This site on an IS110 family transposase from Lactobacillaceae posed a mixed chemical problem. Its strands, an adjoining helix and a short loop placed greasy side chains among charged and polar ones, so a binder had to cover hydrophobic surface without stranding groups that would otherwise hydrogen-bond to water. The binder was a 116-residue nanobody (VHH), numbered here sequentially along the chain, as is the target.

Target sequence: MHVLGIDVSRGRSSCALLYDHRVVTEFPIVHNKSGLSNLQSVIKNDPGVLPIFETTGVYSRVLAQFFNDLGIAYLEINPLEASIRMAGLRRQKTDRSDAIRLALLGIN

Starting nanobody: QVQLQESGGGLVQPGGSLRLSCAASGDISSLFVMGWYRQSPGKQRELVATIIIGLPPDHVYSVKGRFTISRENAKNAWYLQMNSLKPEDTGVYYCHAYSRSGRESWGQGTQVTVSS

Predicted starting complex, target first:
Amino acid sequence: MHVLGIDVSRGRSSCALLYDHRVVTEFPIVHNKSGLSNLQSVIKNDPGVLPIFETTGVYSRVLAQFFNDLGIAYLEINPLEASIRMAGLRRQKTDRSDAIRLALLGIN
Amino acid sequence: QVQLQESGGGLVQPGGSLRLSCAASGDISSLFVMGWYRQSPGKQRELVATIIIGLPPDHVYSVKGRFTISRENAKNAWYLQMNSLKPEDTGVYYCHAYSRSGRESWGQGTQVTVSS
């Protein structure tokens, strides 16, 4: 199972690519043409990957629109559910980023 | 499929450096992700560094800034440069690869010991 966790922020995101439960890589993107092109390249080279991110409003809508325009399947997580499940993952006292934690939510 | 063989492990003093090599043979044209994992005593195997092939440019990721991954253009070898080594870096280091189909290959591991 290939999952791309996307931790959306103001005008940028932190991304984590996981195969099953293993981190493959992490990379940042800026929500501009160049950054979104890099995101498309990751998905083009691994078309089975499922992007996952929290619905956060204006900034997550940029990603949803991008994936919709390209016909790429993705998963948005309800903010309340994400808040609860992410808090649980943070309590495990690991050095994992929230992008990794989001990807882990998508594996189940 | 793809066969992987590590070399370059050994005993090193704290603060020292080592360069690990991974040699790949077989169906290497299929390789998409090249990487290094390590397993410290009493811990689970953990990612150290990866290269994802074919992103413009290839994307390099390293968990620790003291470690740098690089590769040969022909995909037949990649390297882990480890600097400023600490005792906690002691462990077995494995080279690892994913093909584009998601099949994975592991080396047998090479021991790195950082002795205080």

All structures and binding outcomes here are computed predictions, with no measured affinities behind them. Each variant was built on the baseline, the best design up to that point, and compared with it.

## H59N

As a result of H59N, predicted affinity fell sharply. In CDR2, His59 had hydrogen-bonded to the backbone of target Glu26 and rested against Phe27. Asparagine can also hydrogen-bond but is shorter and lacks a ring, which may explain why no reliable complex emerged.

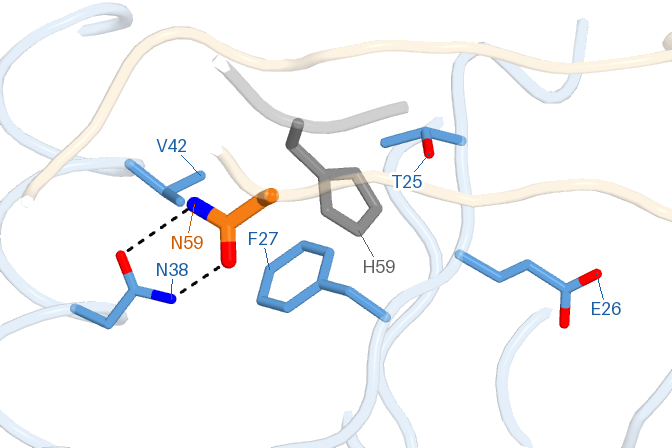
H59N near target Glu26 and Phe27, with the old side chain gray, the new one orange and target residues blue. The close-ups each come from a single predicted structure, whose polar contacts are dashed; the text follows the consensus of the predictions, so the two can differ.

## L55P

L55P strongly disfavored binding in the model. Leu55, also in CDR2, had lain against Ser41 and Val42 of the target helix. Proline has less reach and constrains the backbone, either of which could have left the nanobody without a well-defined placement.

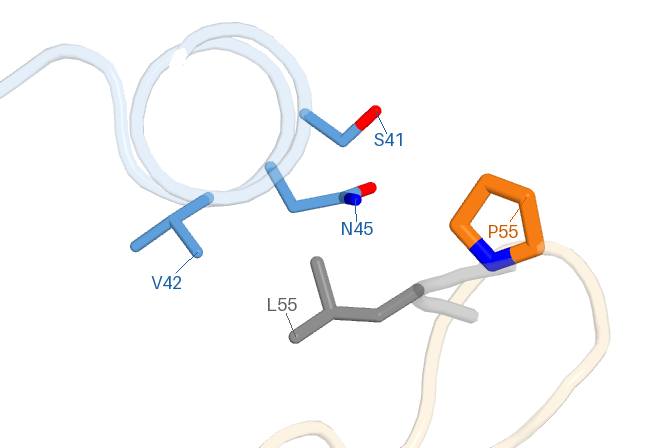
L55P overlaid on the earlier pose, beside target Ser41, Val42 and Asn45.

## Y98D

The Y98D variant's predicted affinity was far below the baseline's. Tyr98 in CDR3 had covered target Tyr19 and Val24. Aspartate put a small, charged group in place of a broad ring, probably a poor match for that patch, and the docking became uncertain.

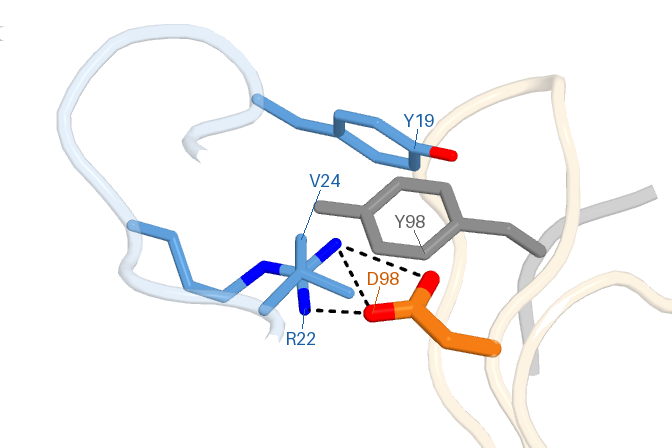
Y98D with target Tyr19, Arg22 and Val24.

## L55V

With L55V, much of the computed affinity was lost. Valine kept leucine's hydrophobic character but may have been too short to meet target Ser41 and Val42 in the same way. No dependable binding arrangement was found.

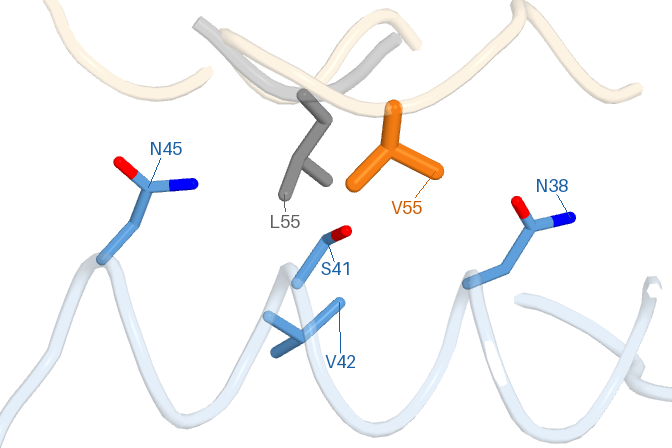
L55V beside target Asn38, Ser41, Val42 and Asn45.

## E104K

E104K weighed heavily against predicted binding. Glu104 in CDR3 had formed a salt bridge with target Arg22. Reversing the charge presumably turned attraction into repulsion, and the model did not settle on a complex.

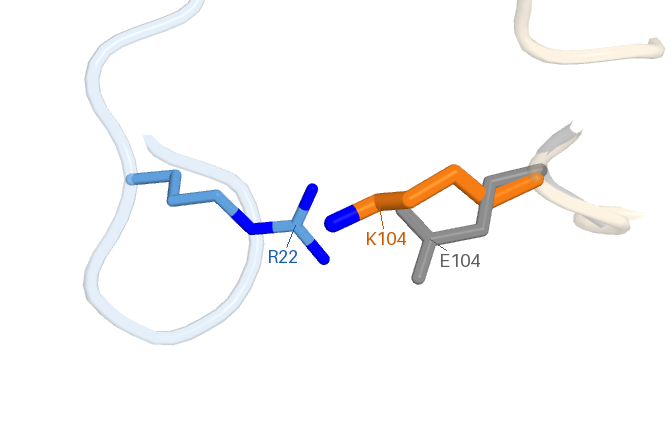
E104K laid onto the earlier pose, with target Arg22.

## F32L

Compared with the baseline, F32L was expected to bind far more weakly. Phe32 in CDR1 had leaned on target Asn45 and Asp46, where the helix runs into the loop. Leucine only grazed Tyr19 and Asn45 on the target, suggesting that it could not fill the space the ring had occupied.

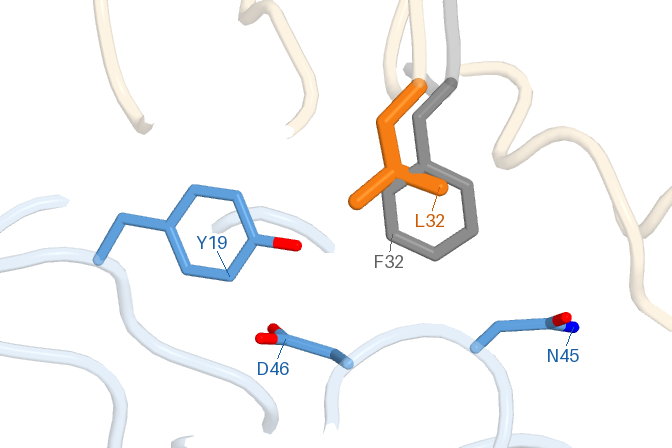
F32L with target Tyr19, Asn45 and Asp46.

## L55H

L55H brought a large drop in predicted affinity. Histidine left leucine's partners, target Ser41 and Val42, to meet Phe27 and hydrogen-bond to the Pro28 backbone.

The nanobody shifted as well. Its Val33, Ile52 and Ile53 gained contacts with target Thr25, Val42 and Asn45, respectively. Meanwhile its Leu47 left target Val23, Tyr61 left target Thr25, and Thr50 lost a hydrogen bond to the target's Val24 backbone. The new contacts apparently did not repay these losses along the strand.

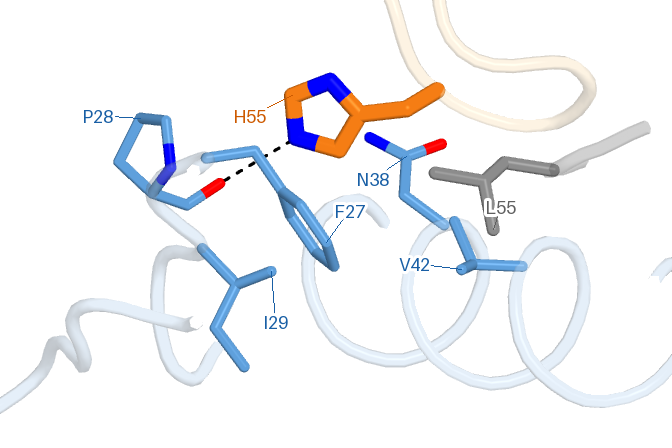
L55H near target Phe27, Pro28 and Val42, with the old binder laid onto the new pose.

## Y98V

Y98V strongly disfavored modelled binding and gave no trustworthy complex. Valine is nonpolar but much smaller than tyrosine, so hydrophobicity alone seemed insufficient to cover target Tyr19 and Val24.

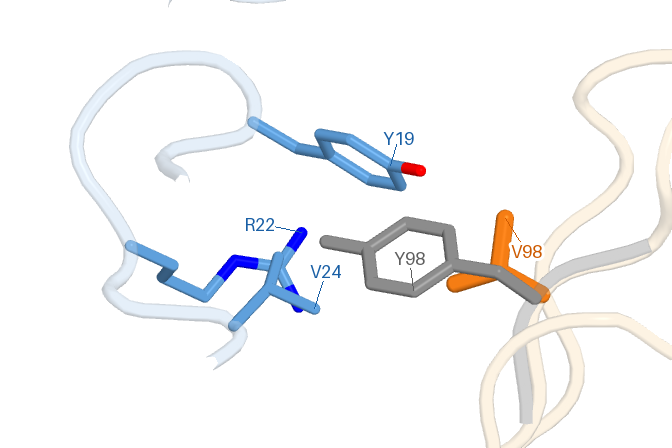
Y98V superimposed on the earlier pose, with target Tyr19, Arg22 and Val24.

## H59K

Predicted affinity was much lower for H59K than for the baseline, and the placement was unresolved. Lysine can donate hydrogen bonds, but its flexible chain probably could not copy histidine in both engaging the target's Glu26 backbone and lying against Phe27.

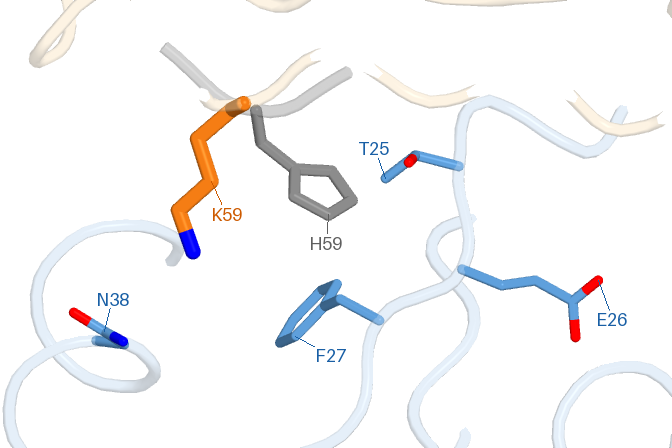
H59K overlaid on the earlier pose, near target Glu26 and Phe27.

## I52Y

As a result of I52Y, computed affinity declined steeply. Ile52 in CDR2 had touched target Thr25, and tyrosine kept that contact while reaching Leu17 and Val42. However, nanobody Phe32 lost target Asp46. The contacts do not readily explain so large a penalty, though the ring may have crowded the space between strands and helix.

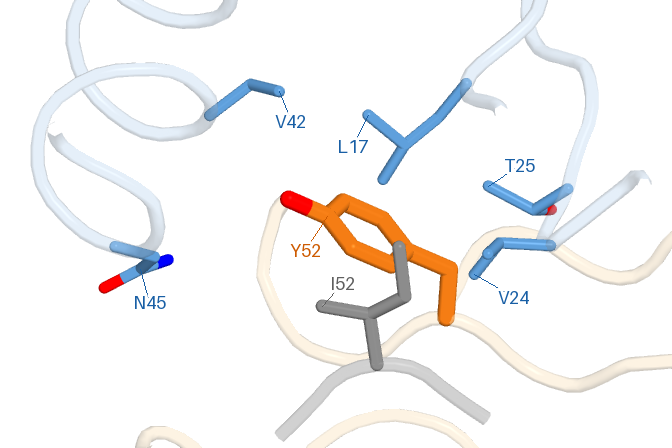
I52Y among target Leu17, Thr25 and Val42.

## H59R/Y98V

Together, H59R/Y98V greatly impaired predicted binding and left the docking in doubt. They replaced the rings facing target Glu26 and Phe27 on one side and Tyr19 and Val24 on the other. Y98V had already been very damaging alone, so arginine's effect could not be separated out.

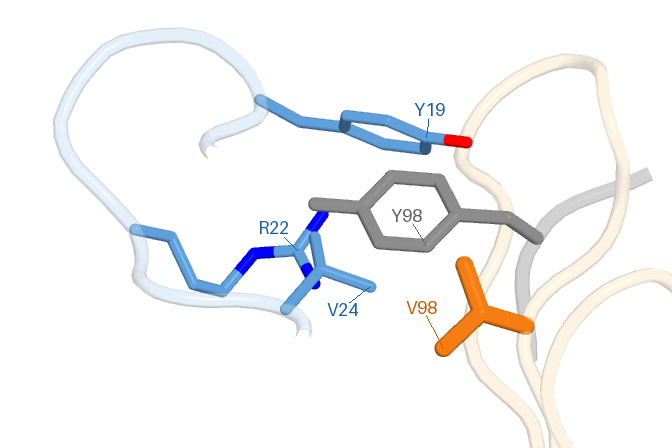
The Y98V mutation of this variant, with target Tyr19, Arg22 and Val24.

## Y98R

The Y98R variant appeared far weaker than the baseline in prediction, with no credible bound structure. Arginine has a flat end group, but it likely covered target Tyr19 and Val24 less well than tyrosine, and it brought positive charge near target Arg22.

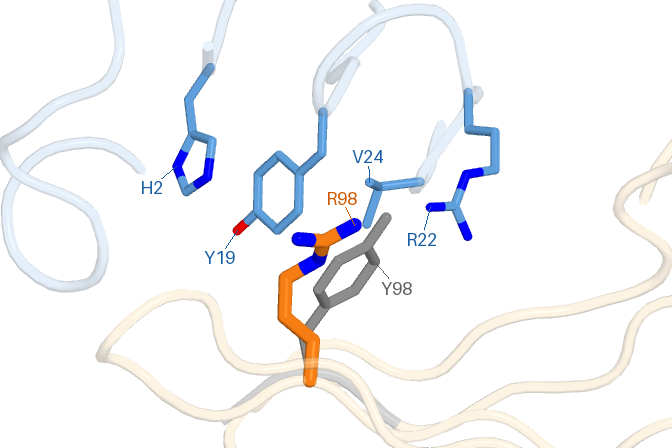
Y98R laid onto the earlier pose, near target Tyr19, Arg22 and Val24.

## Y98K

Y98K cost much of the predicted affinity, and the complex could not be modelled reliably. Lysine offered length but no ring for target Tyr19 and Val24. With aspartate, valine and arginine also faring badly, loss of the tyrosine seemed the common cause, more than any particular charge.

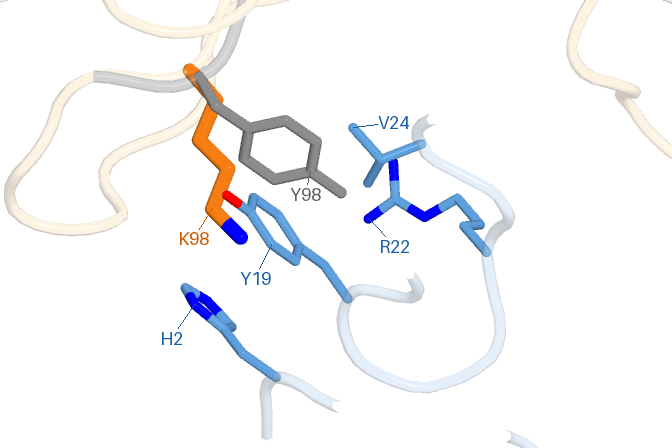
Y98K superimposed on the earlier pose, near target Tyr19, Arg22 and Val24.

## E104D

E104D favored predicted binding and became the baseline. Aspartate preserved the salt bridge to target Arg22 with a side chain one carbon shorter. Elsewhere, nanobody Thr50 exchanged its hydrogen bond to the target's Val24 backbone for contact with Thr25. The shorter acid may have allowed a better seating, but the contacts leave the reason open.

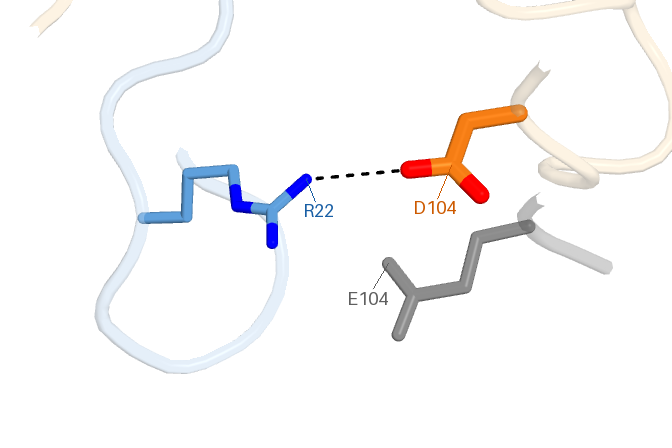
E104D with target Arg22.

## S101M

Against this new baseline, S101M had far lower computed affinity. Ser101 in CDR3 had made no consistent target contact, yet methionine left the docking unreliable. No lost contact explains this, although a larger side chain might have altered the loop's shape.

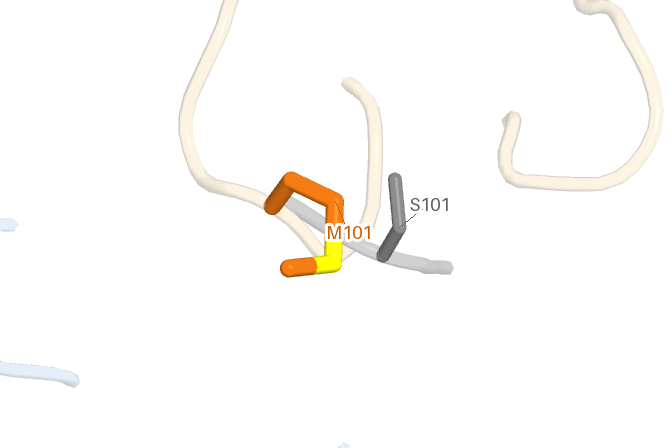
S101M, with no target residue close enough to be drawn.

## L55V with Asp104

On the E104D background, L55V again caused a large loss of predicted affinity. Leu55 here had nestled among target Phe27, Asn38 and Val42, bridging strand and helix. Valine yielded no convincing complex, consistent with its being too short for the gap.

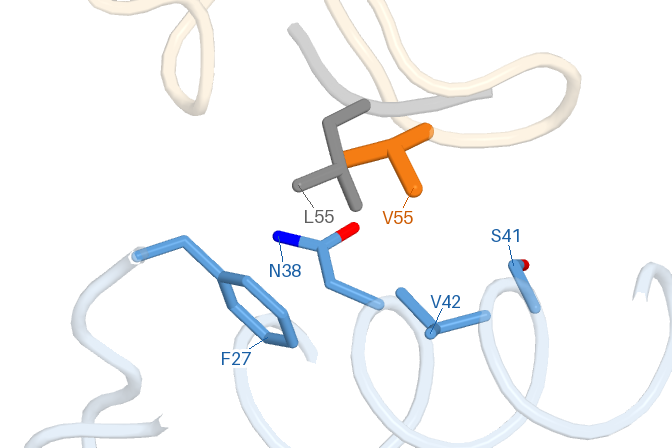
L55V near target Phe27, Asn38, Ser41 and Val42.

## P56S/R100Y

P56S/R100Y improved modelled binding, and both mutations were carried forward. In CDR2, Pro56 had only brushed target Asn38, whereas Ser56 hydrogen-bonded to it through its backbone. Serine has the backbone NH that proline lacks. In CDR3, Tyr100 kept arginine's contact with target Asn45 and added Pro47, whose ring is a natural partner for an aromatic face.

Nanobody His59 regained its hydrogen bond to the target's Glu26 backbone and its contact with Phe27, and also met Pro28. Nanobody Phe32 lost target Asp46, and Leu55 lost target Val42. Neither mutation was tried alone, so the gain belonged to the pair.

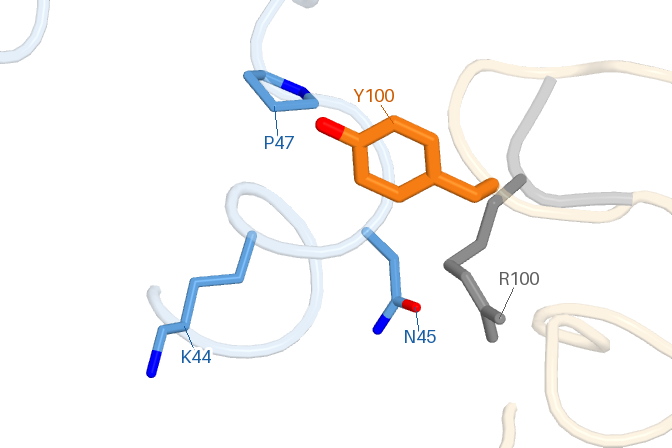
R100Y beside target Lys44, Asn45 and Pro47.

## L55I

The L55I variant's predicted affinity exceeded the baseline's, and it became the new baseline. Leu55 had by then touched only target Asn38, while isoleucine reached Phe27 and Val42 too. It branches like valine but retains leucine's bulk, which may have suited the gap on this background.

Nanobody Ile52 gained target Val42, Tyr61 gained target Thr25, and the Ile53 backbone hydrogen-bonded to target Asn45. The nanobody's Gly54 gave up a backbone hydrogen bond to target Ser41.

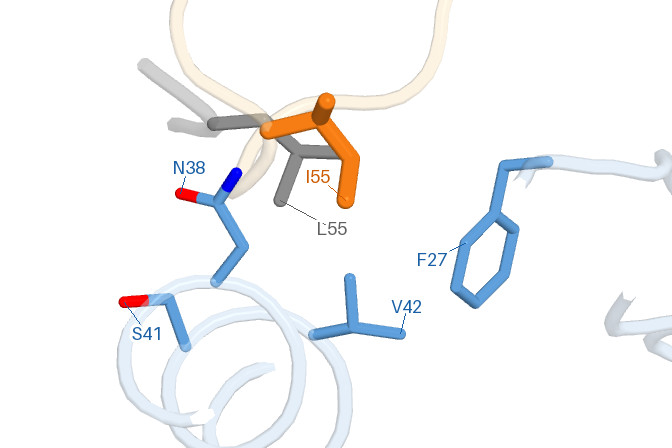
L55I among target Phe27, Asn38, Ser41 and Val42.

## Y100R/S101T

As a result of Y100R/S101T, predicted affinity decreased, and the baseline stood. Arg100 still touched target Asn45 but lost Pro47. Ser101 had by this stage formed a backbone-to-backbone hydrogen bond with target Asn45, whereas Thr101 made no lasting contact. Either loss, or both, could have been responsible.

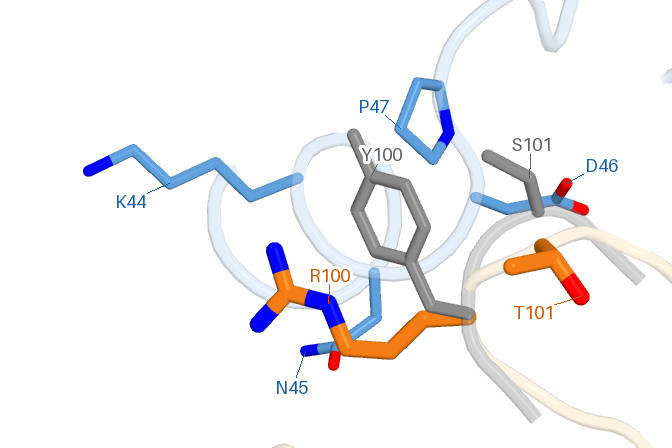
Y100R/S101T near target Lys44, Asn45, Asp46 and Pro47.

## What the target wants

The best design carried L55I/P56S/R100Y/E104D. It was predicted to bind far better than the starting nanobody, through a confidently modelled interface.

Final nanobody: QVQLQESGGGLVQPGGSLRLSCAASGDISSLFVMGWYRQSPGKQRELVATIIIGISPDHVYSVKGRFTISRENAKNAWYLQMNSLKPEDTGVYYCHAYSYSGRDSWGQGTQVTVSS

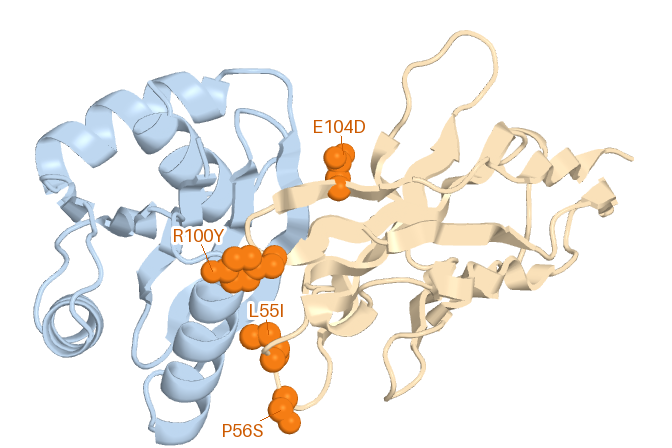
The final complex, with the target pale blue, the nanobody pale orange and the changed side chains as orange spheres.

Along the target's strands, the predictions favored nanobody rings: Tyr98 against target Tyr19 and Val24, with a hydrogen bond to Arg22, and His59 against target Phe27 and Pro28, with one to the Glu26 backbone. Target Arg22 also called for an acid at nanobody position 104, preferably aspartate. The nanobody's Val33, Thr50 and Tyr61, never varied, completed the contact with target Val24 to Glu26.

Between strands and helix, the predictions favored well-fitted hydrophobic side chains, with nanobody Phe32, Ile52 and Ile55 all meeting target Val42. Nanobody backbone supplied polar partners, Ser56 for target Asn38 and Ile53 and Ser101 for target Asn45, while nanobody Tyr100 covered target Pro47. Ser56 and Tyr100 were supported only as a pair.

The predictions argued against removing the rings at nanobody positions 32, 59 and 98, or placing a positive charge at 104. They also disfavored tyrosine at 52, methionine at 101, and valine, proline or histidine at 55.